# Designing a nanobody against a Paenibacillus DUF192 protein

The target is a DUF192 domain-containing protein from Paenibacillus, possibly just one domain of it. The site is built mostly from loops, with a few strand residues, and mixes nonpolar side chains with polar groups.

Target sequence: MELTIKSKNITLANQVRVADKFATKLVGWIGKKTIHDGEALLIRPCNSIHTFFMKVKIDVLFLNKQNKIVSIKEKMKPYSISHVISEAYIVIECKSGTISKYNIEIGDIVSVV

Starting nanobody: DVQLVESGGGLVQPGGSLRLSCAASGDISSIDLLGWYRQAPGKQRELVATISTSGIIYYADSVKGRFTISRDNAKNTVYLQMNSLRPEDTAVYYCNAFELLGVSRFIIYWGQGTLVTVSS

Computed backbone of the complex, before any changes:
Amino acid sequence: MELTIKSKNITLANQVRVADKFATKLVGWIGKKTIHDGEALLIRPCNSIHTFFMKVKIDVLFLNKQNKIVSIKEKMKPYSISHVISEAYIVIECKSGTISKYNIEIGDIVSVV
Amino acid sequence: DVQLVESGGGLVQPGGSLRLSCAASGDISSIDLLGWYRQAPGKQRELVATISTSGIIYYADSVKGRFTISRDNAKNTVYLQMNSLRPEDTAVYYCNAFELLGVSRFIIYWGQGTLVTVSS
Repeated sequence: MELTIKSKNITLANQVRVADKFATKLVGWIGKKTIHDGEALLIRPCNSIHTFFMKVKIDVLFLNKQNKIVSIKEKMKPYSISHVISEAYIVIECKSGTISKYNIEIGDIVSVV
Repeated sequence: DVQLVESGGGLVQPGGSLRLSCAASGDISSIDLLGWYRQAPGKQRELVATISTSGIIYYADSVKGRFTISRDNAKNTVYLQMNSLRPEDTAVYYCNAFELLGVSRFIIYWGQGTLVTVSS
């Protein structure tokens, strides 16, 4: 599974973990000392997240049901929560610095390939 | 549901101390963290400290070394010992509880808040 930024023709991630059912007991990034380029965590449904017990910062993309980015959070610190993003349905968590590296902006469309 | 009741706020001079308490009751078996946030006038709520059920503690940098969080598991009560208080610590202090759900998701519960004023 790959996540691409449609208007920028870039691959955001090619090692994607998906949390789309409540029965899944994924721990996300907890305990990780590093997140590699190309890794991402896709969470749905979701409109707010926490970083308790994490050891690294992350970049966060909030998407609506049409896969449009409606909010971003760069370099989100451990032991933090996001606000509720009422329009969000999907959250993508990735390596800190990814948003700046690819100039990802609110309004960009994320495509799954 | 989860109920949180704070106490211990008040007026104190700079350099003074206060101890806040928060009693948790209700469906508390699913709570993973207890903690304190504060909100100064015109500012957003900010994390002060958290303590997990296993005793893992986190402090915001602004309070490290001055504040101590602790819990009494038998009483389901969390405490915040605030020493060396400064005028910038003036805020409404909220007890909070987190139920952590799989993969970054959570439910947060808030108390009603207790006012701490640090002023000469």

Numbering is sequential along each chain, with no antibody scheme. Every structure and outcome here is computed, and no affinity has been measured.

At the start, the binder's L33 (CDR1), S52 and I56 (CDR2), and F98 and L100 (CDR3) gather around target F52 and F53. Binder L47 and Y58 meet target Y79. Further along CDR3, V103 fills a nonpolar patch, S104 hydrogen-bonds to target H50 and E93, R105 lies against target I43, and F106 covers target S48 to H50 and I81.

## Variant 1

L33W, L100N, S104F and R105E are predicted to be very damaging. The model cannot place the binder reliably, so only the old contacts can guide us. Both leucines lay against target F52 and F53, while phenylalanine at 104 has no hydroxyl to offer target E93. Any of the changes could be responsible.

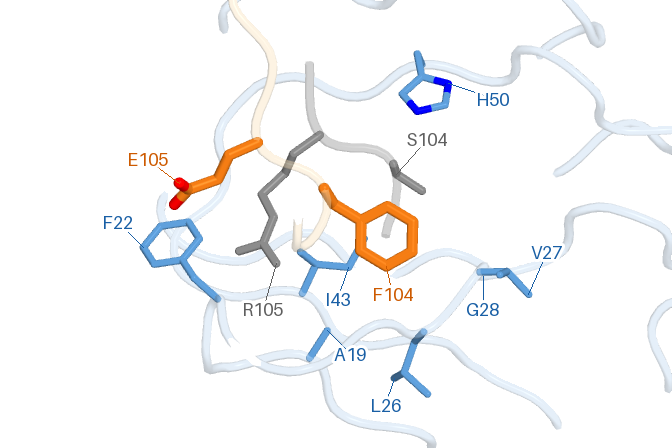
S104F and R105E laid onto the earlier pose near target L26, I43 and H50, with old side chains gray, new ones orange and target residues blue. Dashes in these pictures mark polar contacts in a single prediction; a bond that most other predictions lack is treated as absent in the text.

## Variant 2

With L33I, F98L and I108Q, the binder outperforms the start in silico, and this becomes the best design so far. I33 keeps target F52 and F53, L98 reaches I81 as well as F52, and Q108 still only grazes I81. Binder T50 now meets F52, and R105 gains a hydrogen bond to the target's A19 backbone. These additions may explain the gain, though no single change can be credited.

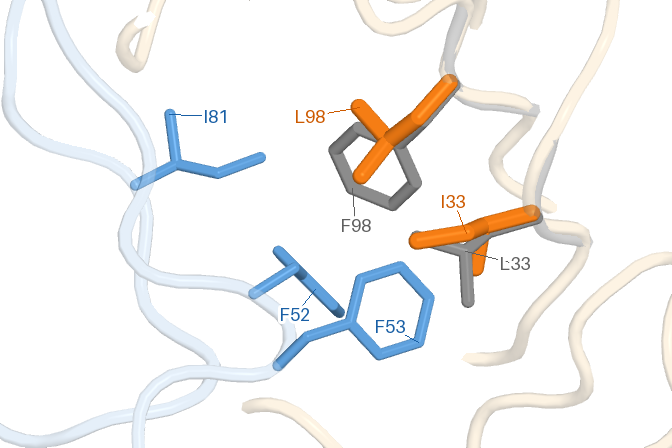
L33I and F98L beside target F52, F53 and I81.

## Variant 3

S52D, Y58S, L98Q and S104R make the binder much less likely to bind, by the model, and leave its position uncertain. Aspartate brings charge beside target F53, and glutamine brings polarity to F52 and I81. Arginine could complement target E93 in charge, but may be too long for serine's place.

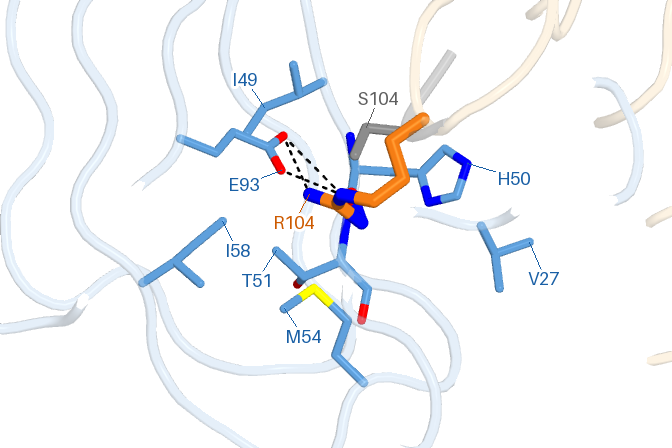
S104R near target I49, H50 and E93.

## Variant 4

Y58N, L98P and F106D are predicted to be very harmful, with no dependable complex. Aspartate replaces a ring that covered target I49, H50 and I81, and burying a charge there is probably costly. Proline may also distort the base of CDR3.

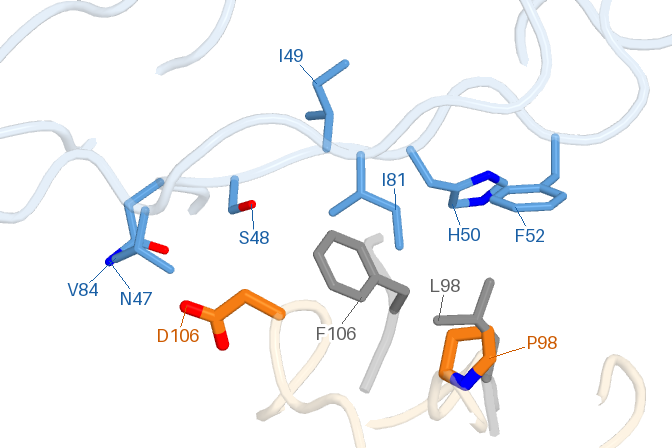
F106D and L98P laid onto the earlier pose near target I49, H50, F52 and I81.

## Variant 5

The pair S104G and R105N underperforms badly in silico, and docking becomes unreliable. Glycine has no side chain to bond to target E93, and asparagine is probably too short to reach the target backbone at A19 and R44 as arginine did.

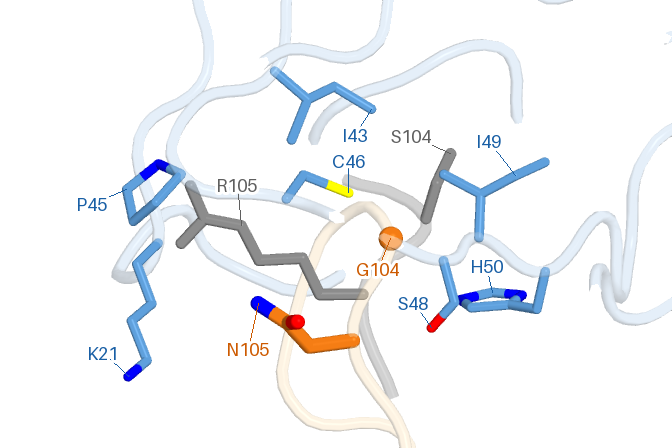
R105N and S104G near target I43, P45 and H50.

## Variant 6

Y58R, S104T, F106S and Q108T are predicted to be strongly damaging, and no clear binding mode emerges. Threonine keeps a hydroxyl at 104 but adds a methyl that may crowd it. Serine at 106 gives up most of the surface that met target I49 and I81.

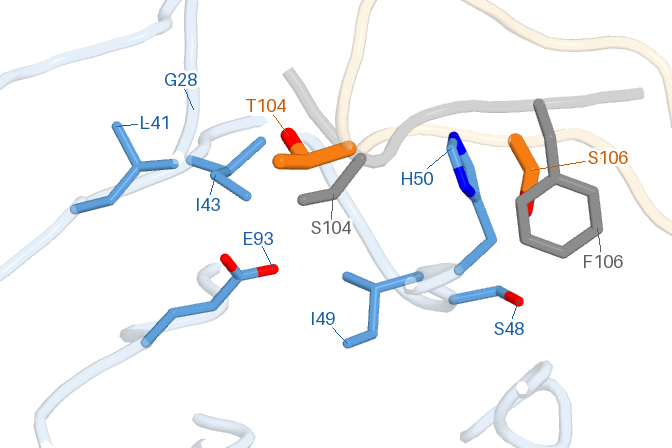
S104T and F106S near target S48, I49, H50 and E93.

## Variant 7

After I56F, Y58L and F106R, binding is far less likely, by the model, which finds no convincing arrangement. The CDR2 changes reshape nonpolar contacts with target F53 and Y79. Arginine at 106 looks more suspect, since it brings charge to a largely nonpolar surface.

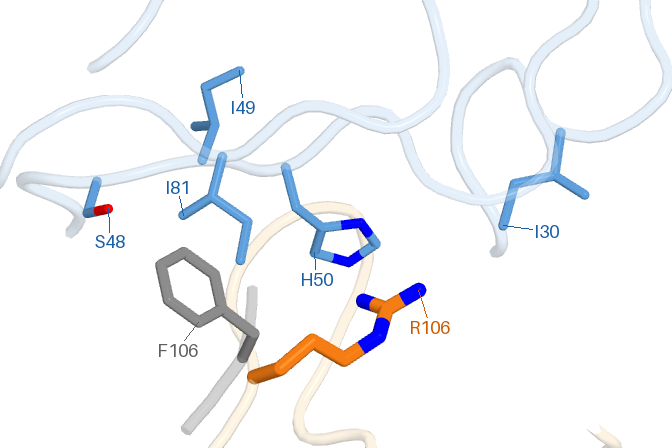
F106R near target I49, H50 and I81.

## Variant 8

I56R with L98W is predicted to be very harmful, and the complex is poorly defined. Arginine replaces a compact nonpolar partner of target F53, while tryptophan may overfill the space beside F52 and I81.

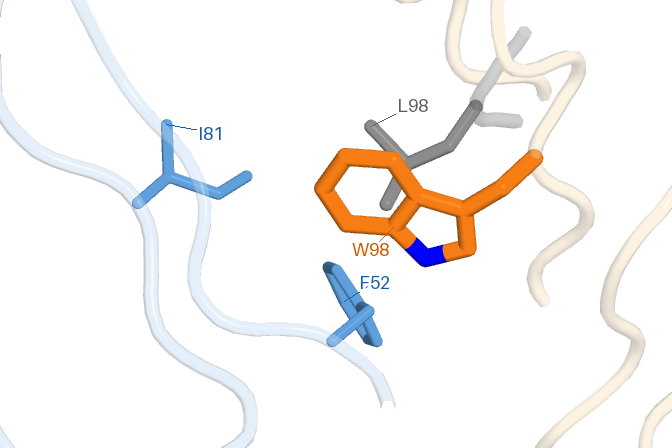
L98W beside target F52 and I81.

## Variant 9

S104D and R105N underperform by a wide margin in silico, giving no trustworthy placement. Aspartate would face target E93 with the same charge, trading a hydrogen bond for likely repulsion, and the arginine's reach is lost again.

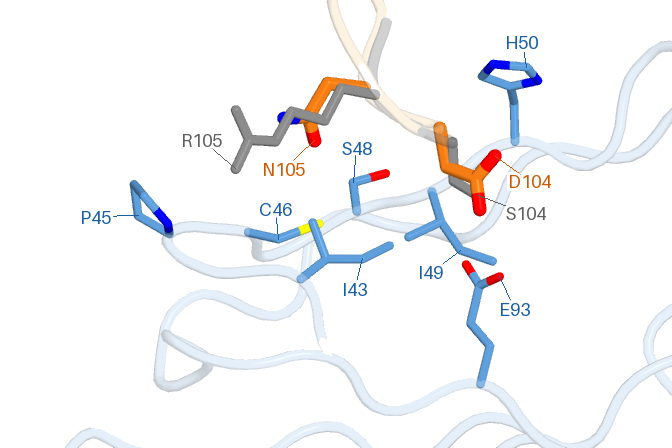
S104D and R105N near target I43, H50 and E93.

## Variant 10

L98P, V103M and F106M are predicted to be severely damaging. The binder has no settled position, although both methionines keep their sites nonpolar. Proline's backbone constraint or a longer side chain in V103's patch, among target L26, L41 and I43, could be the cause.

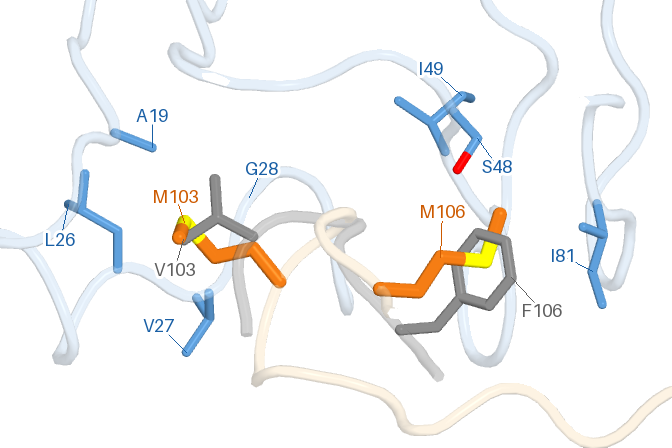
V103M and F106M near target L26, V27, I49 and I81.

## Variant 11

Y58I and V103L leave the binder much less likely to bind, by the model, with no reliable fit. Leucine is only one carbon larger than valine, so the patch around target L26 may be tight, but the altered contact with target Y79 could matter as well.

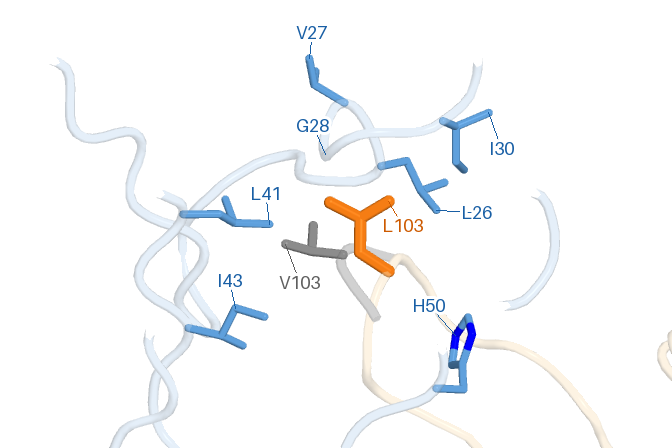
V103L among target L26, L41 and I43.

## Variant 12

Y58R, L98N, S104T and R105A are predicted to be very harmful, and the model settles on no pose. Asparagine is a poor chemical match for target F52 and I81, and alanine cannot make arginine's side-chain bonds to the target backbone.

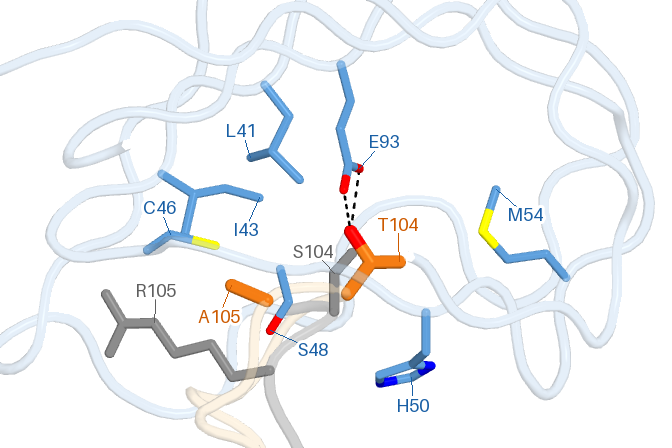
R105A and S104T near target I43, H50 and E93.

## Variant 13

I33L with R105G underperforms in silico, though the binder still docks. L33 keeps target F52 and F53 and adds Y79. G105 merely brushes H50, having lost I43 and the bonds to A19 and R44. Binder L100 and V103 gain contacts with F52 and H50 respectively, but T50 leaves F52, L98 leaves I81 and V103 leaves A19. The missing arginine seems the likelier cause.

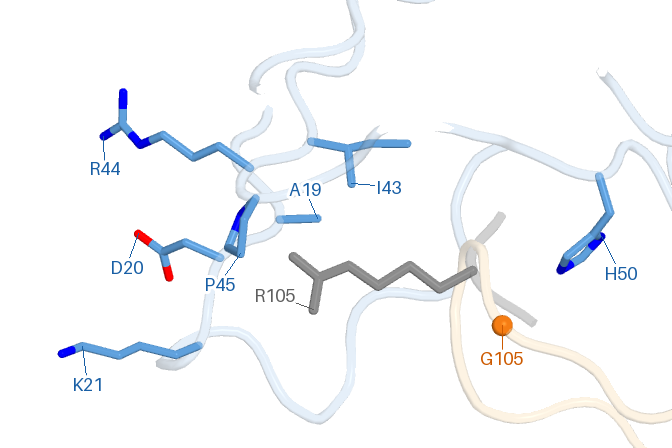
R105G near target A19, I43, R44 and H50.

## Variant 14

I33S, L100I and S104L are predicted to be highly damaging, with no credible complex. Serine withdraws nonpolar surface from target F52 and F53, isoleucine changes the shape against H50, and leucine at 104 cannot hydrogen-bond to E93 through its side chain.

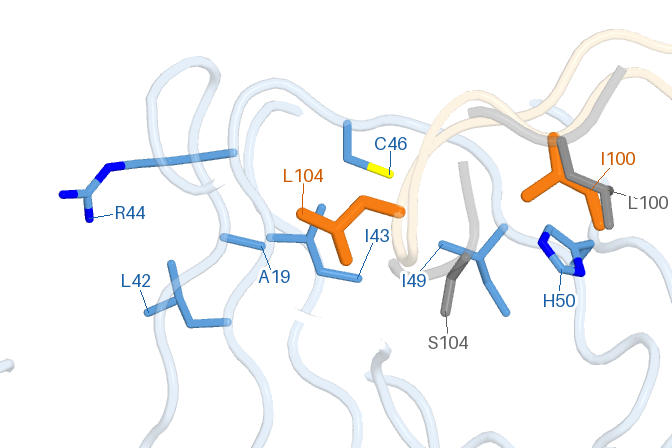
S104L and L100I laid onto the earlier pose near target I43, I49 and H50.

## Variant 15

Y58F, L100V and F106I make binding far less likely, by the model, and the placement is doubtful. The old contacts do not readily explain so large an effect from mild changes. Shorter, β-branched side chains at 100 and 106 may fit poorly around target H50.

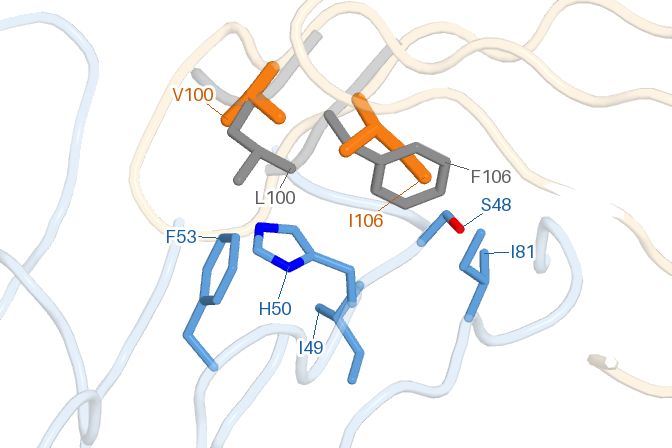
F106I and L100V near target I49, H50, F53 and I81.

## Variant 16

The set L98T, S104N and R105N underperforms heavily in silico and yields no well-defined interface. Threonine offers target F52 and I81 less nonpolar surface. The asparagines can hydrogen-bond, but probably not with the geometry of the serine and arginine they replace.

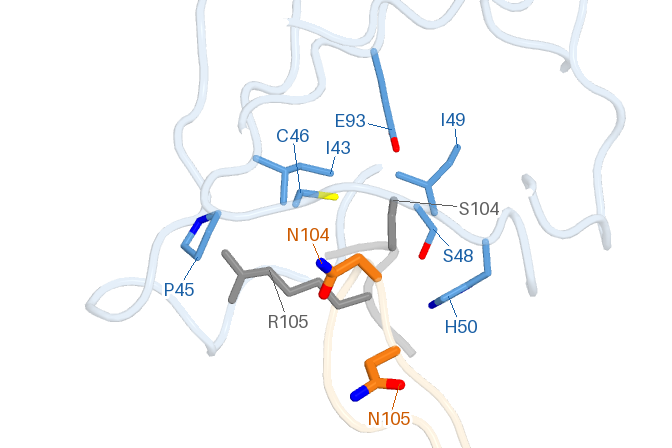
S104N and R105N near target I43, H50 and E93.

## Variant 17

Y58Q, G102I, F106M and Q108I are predicted to be advantageous, and the variant is carried forward as the best design so far. The pose shifts. Q58 trades target Y79 for S80 and a hydrogen bond to the I81 backbone. I102 reaches target I30, where glycine had no steady contact. M106 keeps phenylalanine's partners, and I108 lightly touches target S48 and V84.

Binder I33 and S52 leave target F53, and T50 leaves F52. In exchange, I33 meets I81, while framework Y37 meets H83 and bonds to the S82 backbone. The new contacts plausibly outweigh the losses, but the credit belongs to the set.

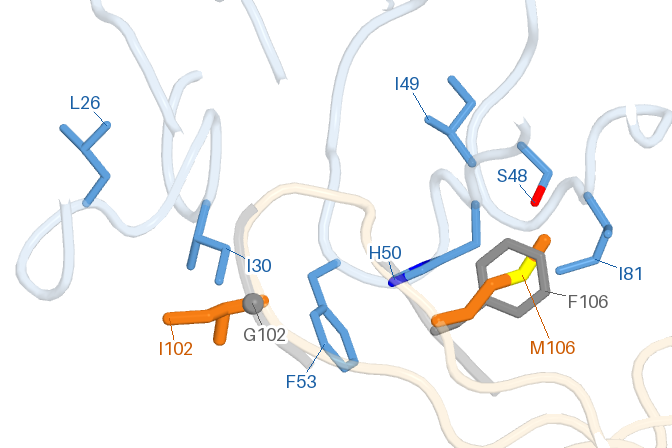
F106M and G102I near target I30, I49, H50 and I81.

## Variant 18

T50L, I56H, L98Q and S104N are predicted to be very harmful, and the pose becomes uncertain. T50 had only a faint contact with target I81. Histidine and glutamine add polarity where I56 met F52 and Y79 and L98 met I81, and asparagine may disturb the bond to E93.

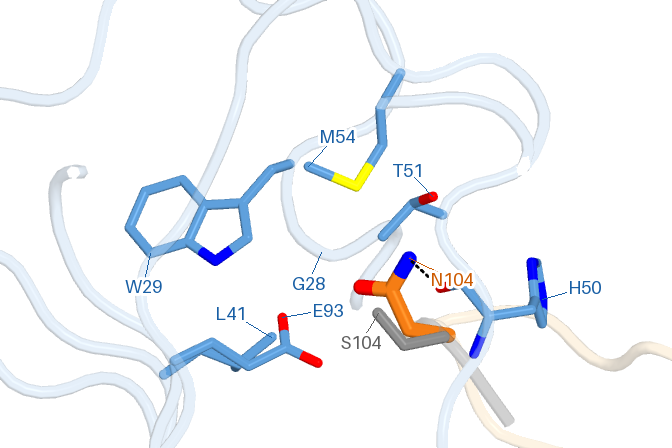
S104N near target H50, M54 and E93.

## Variant 19

With I33L and L98F, the binder strongly outperforms the best design so far in silico, and both changes are kept. They restore starting residues and keep the same partners, target F52 and I81 for L33 and I81 for F98. Binder V103 loses target G28, and K64 approaches the like-charged target K77. The contacts do not explain the gain, though the original shapes may suit the shifted pose better.

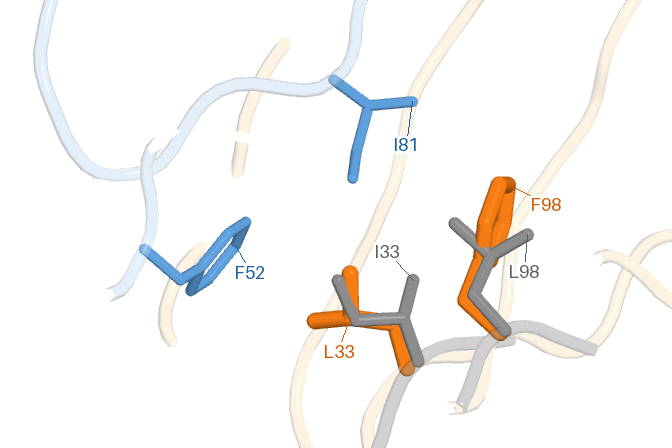
I33L and L98F beside target F52 and I81.

## The resulting design

Variant 19 is the best overall: DVQLVESGGGLVQPGGSLRLSCAASGDISSIDLLGWYRQAPGKQRELVATISTSGIIQYADSVKGRFTISRDNAKNTVYLQMNSLRPEDTAVYYCNAFELLIVSRMIIYWGQGTLVTVSS

It has a confidently modelled interface and is far more likely to bind than the start, by the model. Only Y58Q, G102I and F106M distinguish the two, and none was tested alone.

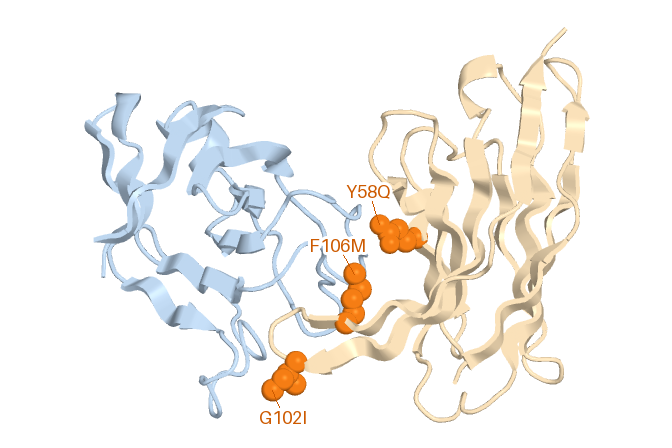
The whole complex, with the target pale blue, the binder pale orange and side chains that differ from the start as orange spheres.

## What this target wants

The predictions favor a CDR3 that lies along target S48 to H50, held by backbone hydrogen bonds. Small, polar S104 bonds to target E93, and long R105 reaches the target backbone at A19, R44 and P45. Every variant replacing either did worse, although always alongside other changes.

Around them, the predictions favor nonpolar side chains of particular shapes: leucine at 100 for target H50 and F52, isoleucine at 102 for I30, valine at 103 for the L26, L41 and I43 patch, and methionine or phenylalanine at 106 for I49 and I81. Binder L33, I56 and F98 cover target F52, Y79 and I81.

The target's S80 to E87 loop offers hydrogen bonds, taken by binder Q58 and framework Y37, Q44, R45 and L47, while W110 rests against target V84.

On this evidence, avoid charged or small polar residues at 106, proline or polar residues at 98, extra bulk at 103, and replacements at 104 or 105. Judge each change in its setting, since methionine at 106 and leucine at 33 each appear in both a losing and a winning variant.